# Shaping a minibinder for a CopG domain protein

A lone tryptophan sits in a loop at this binding site, near an acidic helix, a nonpolar patch and an exposed strand. The target is a ribbon-helix-helix protein CopG domain-containing protein, and the binder is a 91-residue minibinder. Every structure and outcome here is computed, and none is measured.

Target: MTEREVYPIDITKQKDKLEAICKKMGISKAEAIRDAIDFYYEYIRGLKVIELRAITKEQAEKEILEYMKEKGKAWTDEIADDLRIDIVLVHEILKELAEKGVVE

Starting binder: NLNSRALSRGSGRLRAIIYVEIEGDTIDSHVLIRDEEGRVALFSRRYVARNESLFSALPKVIREAKRIAEENGAELLKPDLQKRVPSEEEQ

Modelled complex:
């Protein structure tokens, strides 16, 4: 027998939608919720999820410069992915460094 | 048609990476387009999912981001999803 995993959740805001799904599809509330999770998982599983760090702009700049020193030349997206820094912040920092002539 | 190709100066291939950030009911997409020389352009869009679940909104946001890549002649490498994760230890 498999172990059960149970999470109590407040779905007050979703109640009417859940009932409509159950009525239309002829399934239980539990089935509807599990089906929704499965459907959403299949939708996002092709995406790479990046958890961003809480990092100051000054520390991000320092880490980016060290990364480029070790790697030689690196793409903006590679830097953001490897350091887990927001892509917009990396882009802004690299633009500023290029304007100063520190990087290309 | 050099003026319309500022993003691809000296490069034959453009690559696009899509980042999507979700915070509350707001979905931001960022399309990073780069050439082989490392020159980049970043296109950002914001979508507010009023009266619409993320389940319904996210495919639309990704489709629009892919359209941006196609309009700029860029090959899509991969969509990436960025989630803003609150850090209890870093607060």
């Amino acid at each position: 027998m498999t172990e059960r995993e149970v999470y109590p959740i407040d779905i007050t805001k979703q109640k009417d939608k859940l009932e409509a799904i159950c009525k239309k599809m002829g399934i239980s509330k539990a089935e509807a919720i599990r089906d929704a999770i499965d459907f959403y998982y299949e939708y996002i599983r092709g995406l790479k999820v990046i958890e961003l760090r809480a990092i100051t702009k000054e520390q991000a700049e320092k880490e980016i410069l060290e990364y480029m020193k070790e790697k030689g030349k690196a793409w903006t997206d590679e830097i953001a992915d490897d350091l887990r820094i927001d892509i917009v912040l990396v882009h802004e920092i690299l633009k500023e460094l290029a304007e100063k002539g520190v990087v290309e | 048609n050099l003026n319309s190709r500022a993003l691809s100066r000296g490069s034959g291939r453009l690559r696009a990476i899509i980042y999507v950030e979700i915070e509350g009911d707001t979905i931001d997409s960022h399309v990073l387009i780069r050439d082989e020389e490392g020159r980049v352009a970043l296109f950002s869009r914001r979508y507010v999912a009023r009266n619409e679940s993320l389940f319904s909104a996210l495919p639309k946001v990704i489709r629009e981001a892919k359209r941006i890549a196609e309009e700029n002649g860029a090959e899509l490498l991969k969509p990436d999803l960025q989630k803003r994760v609150p850090s209890e230890e870093e607060q």

Each design modifies the best design so far. Changed positions belong to the binder, and the residues they touch belong to the target.

## Design 1

Does binding rise with R to M at position 34, V to N at 40, P to Y at 59 and Q to L at 82? R34 touches target W75 and forms a salt bridge with D77. V40 grazes T76 and H91, P59 meets Y43, and Q82 meets I50 and L52.

Result: No, predicted binding falls. No reliable bound structure emerges, so the cause is uncertain, though methionine cannot keep the salt bridge.

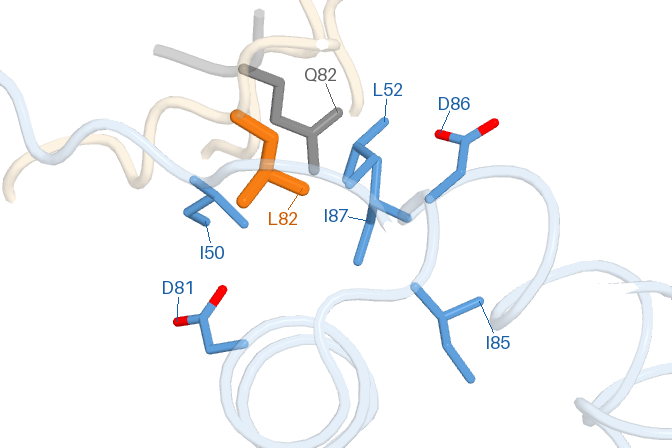
Q to L at 82, overlaid on the earlier pose, with the old side chain gray, the new orange, and target residues including I50 and L52 blue. Throughout, dashed lines are the polar contacts of just the one model drawn; the text counts only contacts that most of the models share.

## Design 2

Do L to R at position 32, R to Y at 34, E to D at 37 and L to P at 58 improve or worsen binding? L32 rests on target T76 and D77, and R34 pairs with D77. E37 brushes W75, while L58 brushes Y40 and I44.

Result: They worsen modelled binding. Proline may disrupt the binder's second helix, and tyrosine lacks arginine's charge.

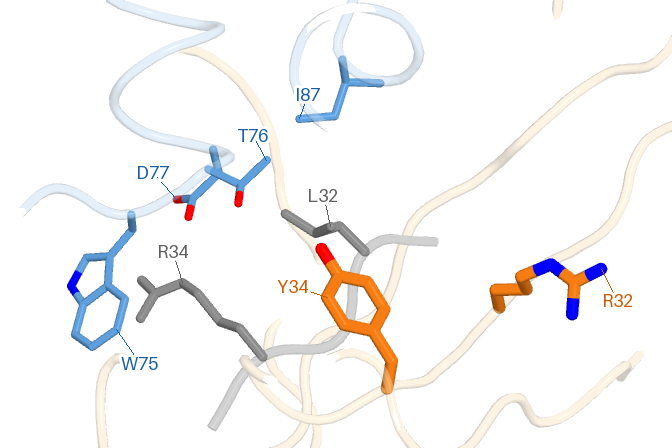
L to R at 32 and R to Y at 34, overlaid near target W75 and D77.

## Design 3

Are L to T at position 32, F to L at 55, D to L at 80 and L to Y at 81 beneficial? L32 contacts target T76 and D77, F55 contacts Y40, and D80 contacts K48. L81 lies against L47 and V49, with backbone hydrogen bonds to K48 and I50.

Result: No, the set is predicted to be detrimental. Tyrosine might crowd the paired strands, but no change can be singled out.

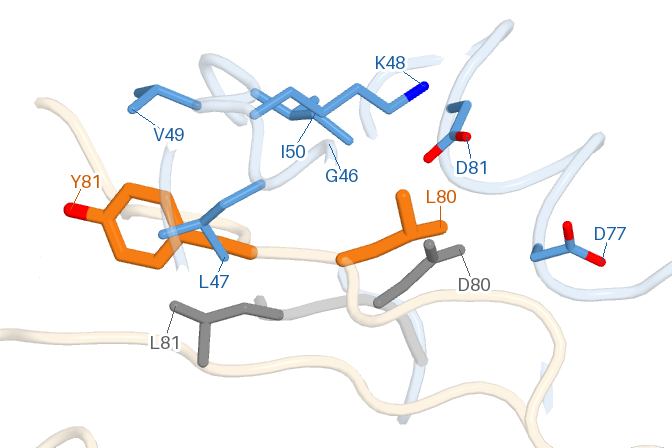
L to Y at 81 and D to L at 80, beside target L47 through I50.

## Design 4

True or false: binding stays level with I to S at position 17, E to D at 37, P to S at 79 and L to E at 81? I17 touches target D77, E37 grazes W75, and P79 and L81 both meet L47.

Result: False; the variant is expected to bind worse. Polar side chains probably make poor partners for the target's nonpolar L47 and V49.

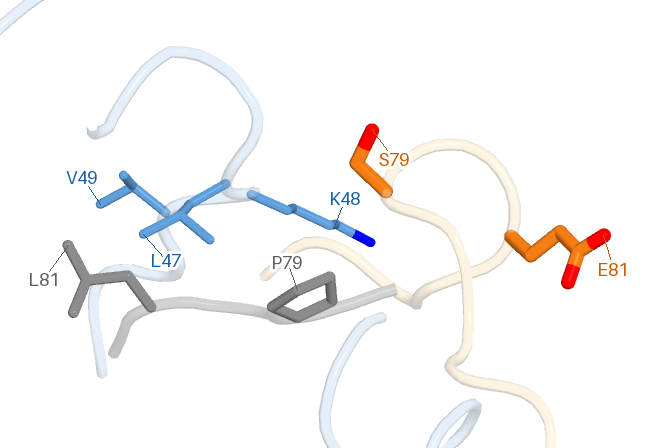
L to E at 81 and P to S at 79, overlaid near target L47 and V49.

## Design 5

Do E to W at position 36 and Q to V at 82 raise binding? E36 skims target W75, and Q82 sits against I50 and L52.

Result: No, they lower computed binding. Without a dependable model of the complex, contacts cannot explain why.

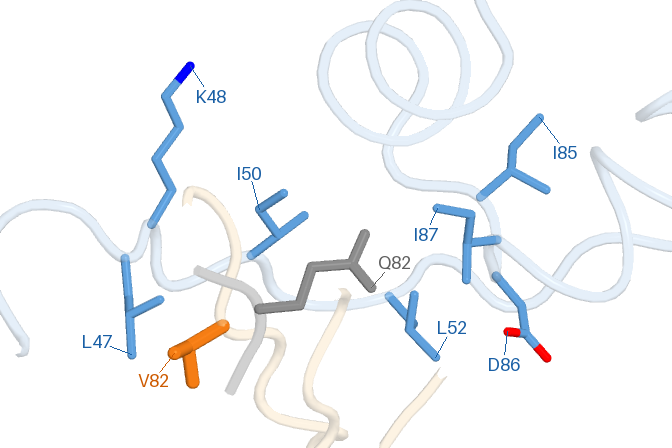
Q to V at 82, near target I50 and L52.

## Design 6

Is binding better or worse with R to Y at position 34 and V to T at 40? R34 lies against target W75 and pairs with D77, while V40 only just reaches T76 and H91.

Result: Worse, in the prediction. Since V40 makes so little contact, the lost salt bridge is the likelier cause.

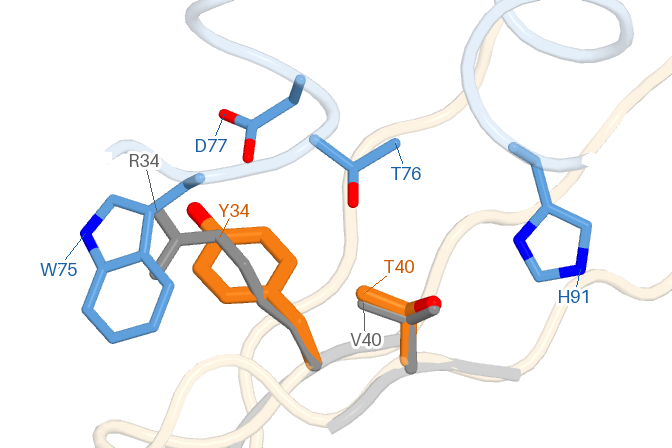
R to Y at 34 and V to T at 40, overlaid near target W75, D77 and H91.

## Design 7

Can R to M at position 34, P to L at 59, L to I at 81 and E to W at 90 be regarded as helpful? R34 pairs with target D77, P59 touches Y43, L81 touches L47 and V49, and E90 hydrogen-bonds to the A54 backbone.

Result: No, they harm predicted binding. The replacements at 34 and 90 probably give up useful polar contacts.

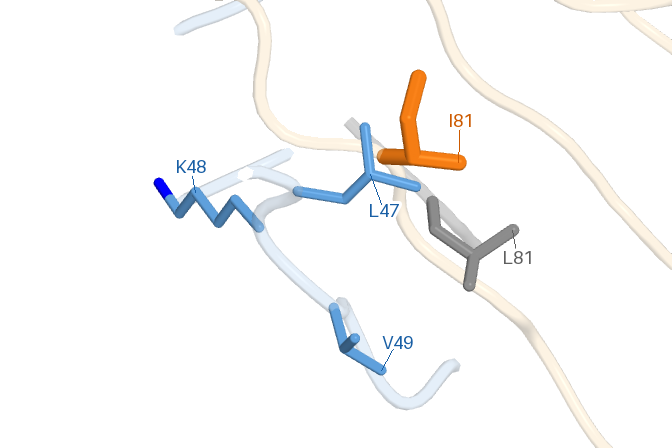
L to I at 81, overlaid near target L47 and V49.

## Design 8

Is it true that L to K at position 32 and E to G at 37 leave binding about equal? L32 covers target T76 and D77, and E37 lightly touches W75.

Result: No, modelled binding is weaker. Although lysine could attract D77, leucine's compact shape may matter more here. Glycine could also loosen the binder's loop.

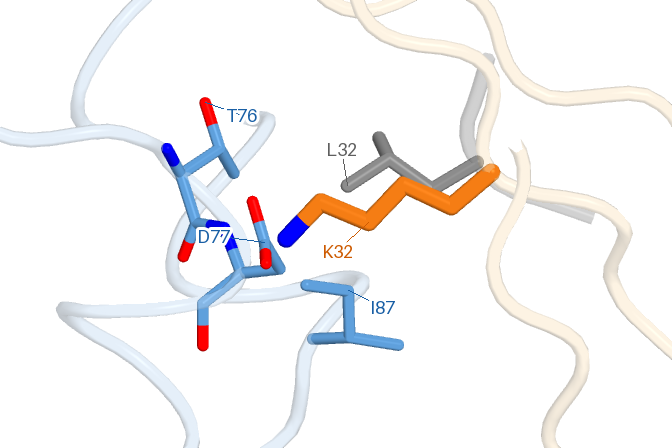
L to K at 32, overlaid near target T76, D77 and I87.

## Design 9

Does binding increase with Y to N at position 19, R to M at 34, E to F at 36 and L to V at 81? Y19 hydrogen-bonds to target D81 and touches I87. R34 pairs with D77, E36 grazes W75, and L81 meets L47 and V49.

Result: No, it is predicted to decrease. The shorter side chains may not reach their partners, and position 34 again loses its charge.

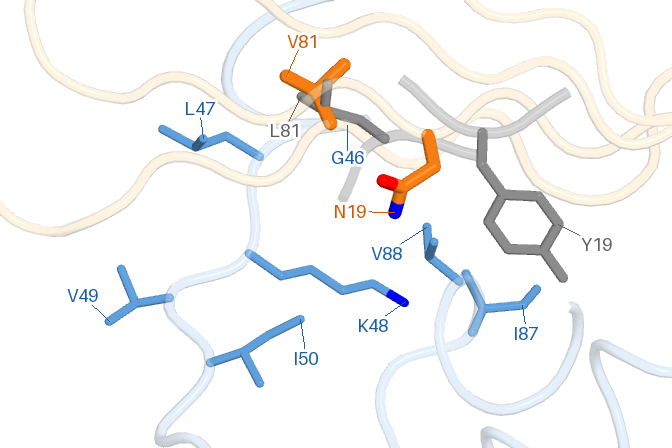
L to V at 81 and Y to N at 19, with target L47, V49 and I87.

## Design 10

Do L to W at position 32, E to M at 37, G to M at 38 and E to I at 90 help or hurt? L32 contacts target T76 and D77, E37 and G38 skim W75, and E90 hydrogen-bonds to A54.

Result: They hurt computed binding. Tryptophan may fit leucine's space poorly, though the other changes cloud the picture.

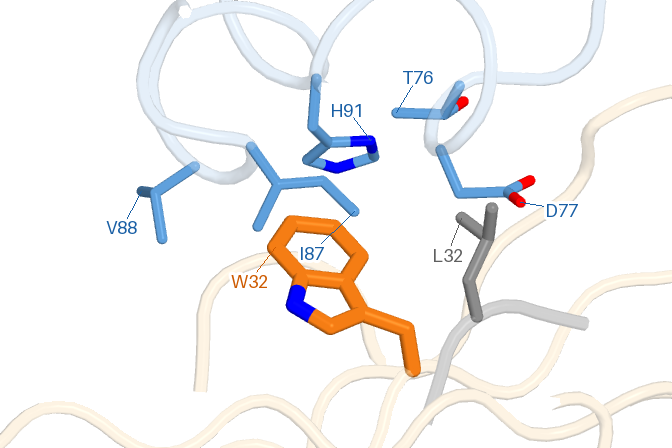
L to W at 32, near target T76, D77 and I87.

## Design 11

Does binding benefit from D to H at position 35 and E to Y at 37? Both original residues make only glancing contact with target W75.

Result: No, predicted binding is about the same, so the starting binder stays. H35 still grazes W75, and Y37 has no stable partner. Binder L32 now touches target I87, V40 touches W75, and R34 gains a salt bridge with E78, all without evident benefit.

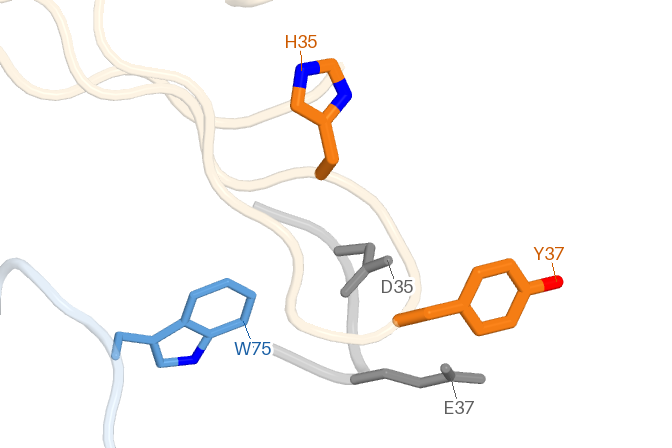
D to H at 35 and E to Y at 37, beside target W75.

## Design 12

True or false: binding holds steady with R to Y at position 34, E to Q at 36, E to K at 37 and F to W at 55? R34 pairs with target D77, both glutamates brush W75, and F55 rests on Y40.

Result: False; expected binding drops. A more positive loop apparently cannot replace R34, although the larger ring at 55 may also interfere.

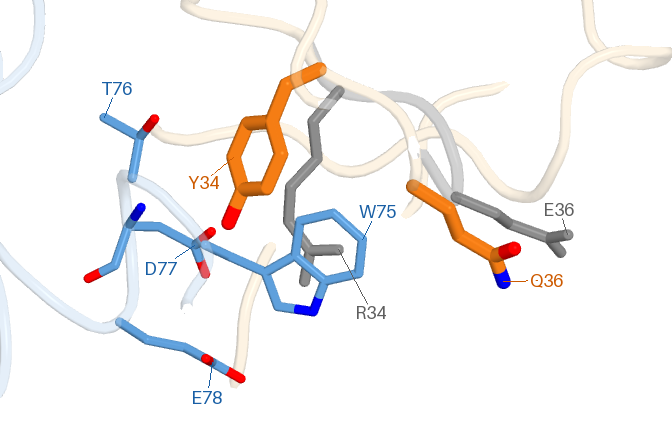
R to Y at 34 and E to Q at 36, overlaid near target W75 and D77.

## Design 13

Do I to K at position 17 and E to V at 36 strengthen binding? I17 lies against target D77, and E36 just reaches W75.

Result: They do in the prediction, and this becomes the best design so far. K17 keeps the D77 contact and adds a salt bridge with target D81, while V36 still grazes W75. Binder Q82 loses its I50 contact, and E90 its hydrogen bond to A54. Adding a positive charge and removing a negative one both plausibly suit this acidic surface.

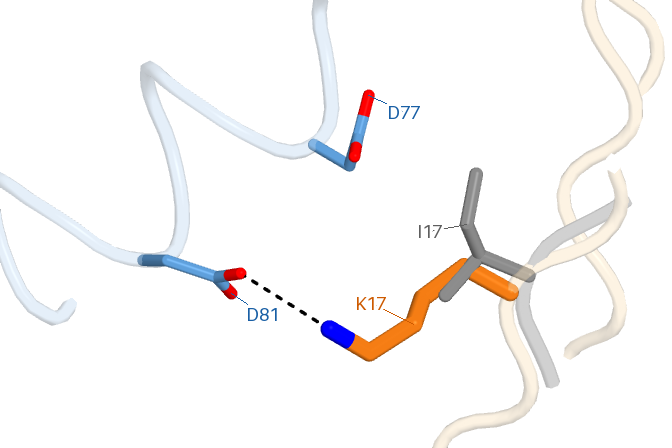
I to K at 17, with target D77 and D81.

## Design 14

Do L to G at position 81 and Q to F at 82 improve or worsen binding? L81 pairs with the target strand and touches L47 and V49, while Q82 touches L52.

Result: They greatly worsen predicted binding, leaving no trustworthy bound structure. Glycine offers no side chain for packing, and its flexibility may undermine the strand pairing.

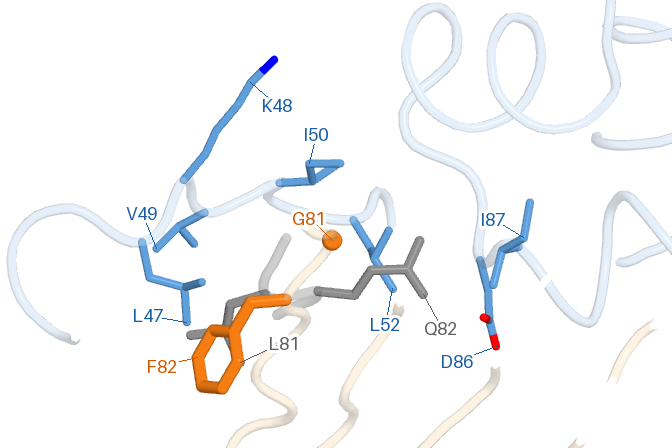
Q to F at 82 and L to G at 81, overlaid near target L47, V49 and L52.

## Design 15

Are L to S at position 42 and V to E at 85 an advantage? L42 sits on target V88 and H91, and V85 skims E51 and L52.

Result: No, modelled binding is far weaker, and the binder's placement is uncertain. Serine probably leaves V88 uncovered, while glutamate may repel E51.

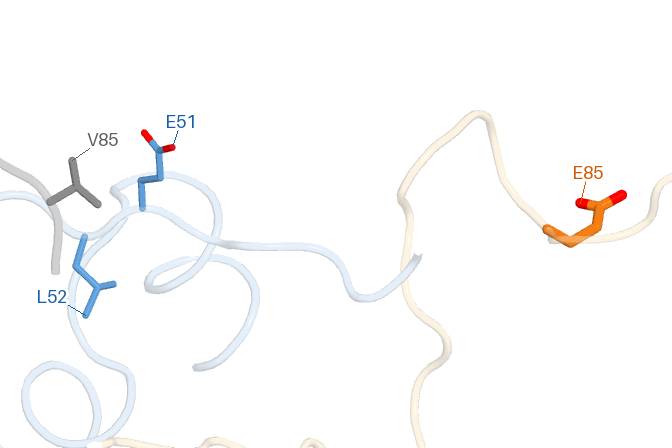
V to E at 85, overlaid near target E51 and L52.

## Design 16

Is it true that H to M at position 30 and R to K at 34 make little difference? H30 contacts target I87 and V88, while R34 touches W75 and pairs with D77.

Result: No, computed binding is much worse, with no reliable contacts to inspect. Lysine keeps the charge, so arginine's flat end group, histidine's ring or both may matter.

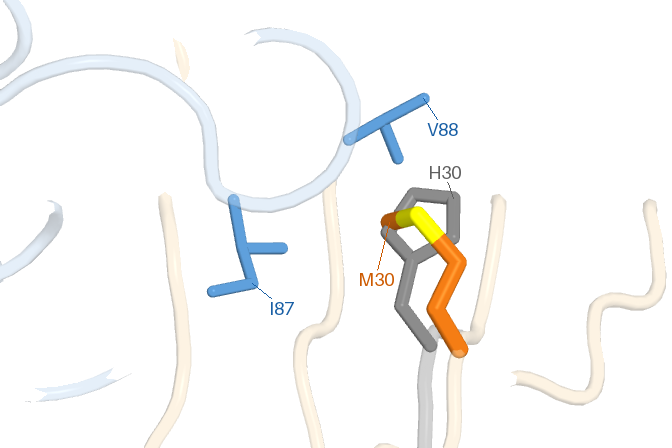
H to M at 30, overlaid near target I87 and V88.

## Design 17

Does binding rise with K to I at position 17, L to F at 42, P to L at 79 and D to M at 80? K17 pairs with target D81, L42 touches V88 and H91, and P79 grazes L47. D80 touches I50 and lies near the like-charged D81.

Result: It does, by a large predicted margin, making this the best design so far. F42 spans target I87, V88 and H91. L79 rests on L47 and forms a backbone hydrogen bond with K48, and M80 touches K48 and I50. I17 keeps the D77 contact without the salt bridge, but binder K78 now pairs with target D77 and D81.

Several effects probably combine: phenylalanine covers more nonpolar surface, leucine supplies the backbone NH that proline lacks, and methionine removes a repelling charge.

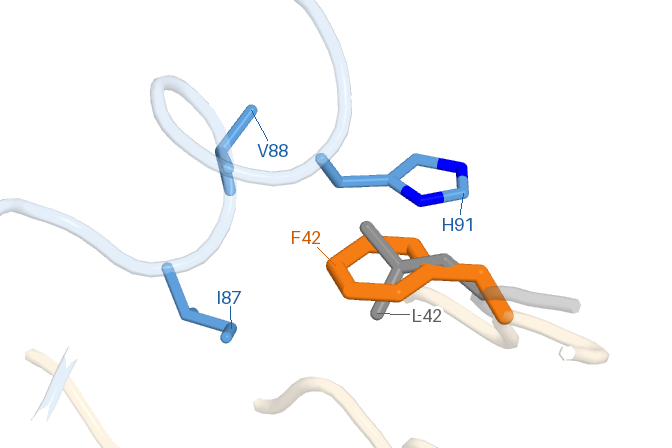
L to F at 42, with target I87, V88 and H91.

## Design 18

Is binding better or worse with Y to L at position 19, E to V at 21, L to I at 58 and Q to R at 82? Y19 hydrogen-bonds to target D81, E21 lies near D86, and L58 grazes Y40 and I44. Q82 now hydrogen-bonds to the backbone of I85 and I87.

Result: Far worse, as modelled, with no convincing complex. Disrupted hydrogen bonds at 19 and 82 may outweigh any relief of repulsion at 21.

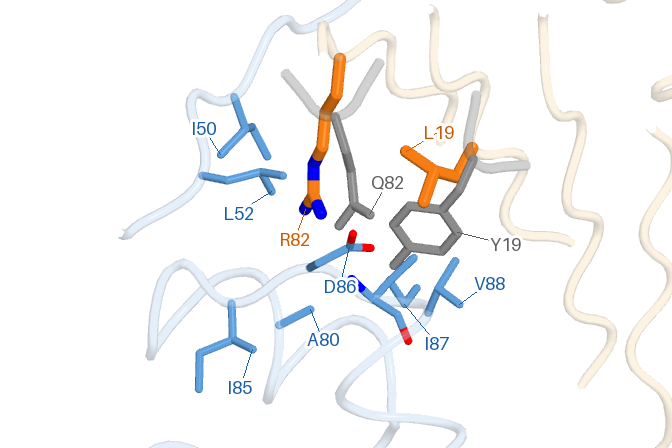
Q to R at 82 and Y to L at 19, near target I85, D86 and I87.

## Design 19

Can F to A at position 42 and L to M at 81 be called beneficial? F42 covers target I87, V88 and H91, and L81 lies against L47 and V49.

Result: No, they are predicted to be strongly detrimental. M81 preserves leucine's contacts, including the backbone bonds, but A42 has no lasting partner. Binder F43 takes over the patch, while Y19 loses its packing against target D81, and H30 against I87. Losing the ring at 42 therefore seems the likelier cause.

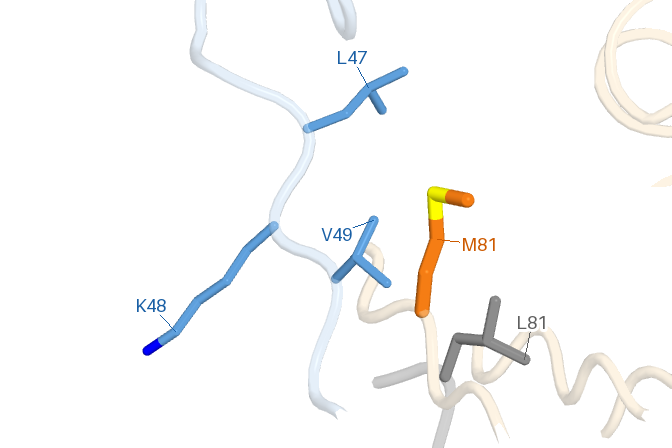
L to M at 81, beside target L47, K48 and V49.

## What does this target want from a binder?

Design 17 is the overall best, with far better predicted binding than the start. It carries E to V at position 36, L to F at 42, P to L at 79 and D to M at 80, with position 17 back to isoleucine.

Final binder: NLNSRALSRGSGRLRAIIYVEIEGDTIDSHVLIRDVEGRVAFFSRRYVARNESLFSALPKVIREAKRIAEENGAELLKLMLQKRVPSEEEQ

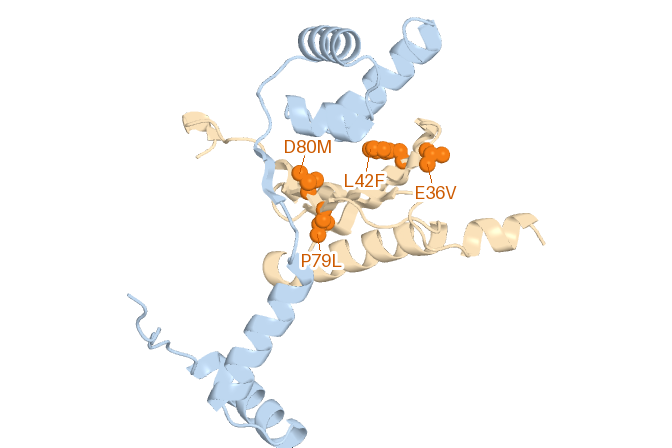
The final complex, with the target pale blue, the binder pale orange and side chains that differ from the start as orange spheres.

The predictions favor a binder strand at positions 79 to 83 that pairs with the backbone of target K48, I50 and L52, with nonpolar side chains at 79 to 81. They also favor a large nonpolar ring at 42, joining binder H30 over target I87 and V88.

Against the target's acidic helix, the preferred binder supplies positive charges from R34 and K78, a hydrogen bond from Y19 and leucine packing at 32. Binder Q82 hydrogen-bonds to the target backbone, while F55 and P59 cover target Y40 and Y43.

Because changes always come in groups, advice on single positions remains an inference. The predictions argue against shrinking 42, replacing L32, R34, L81 or Q82, or keeping proline at 79 together with an acid at 80.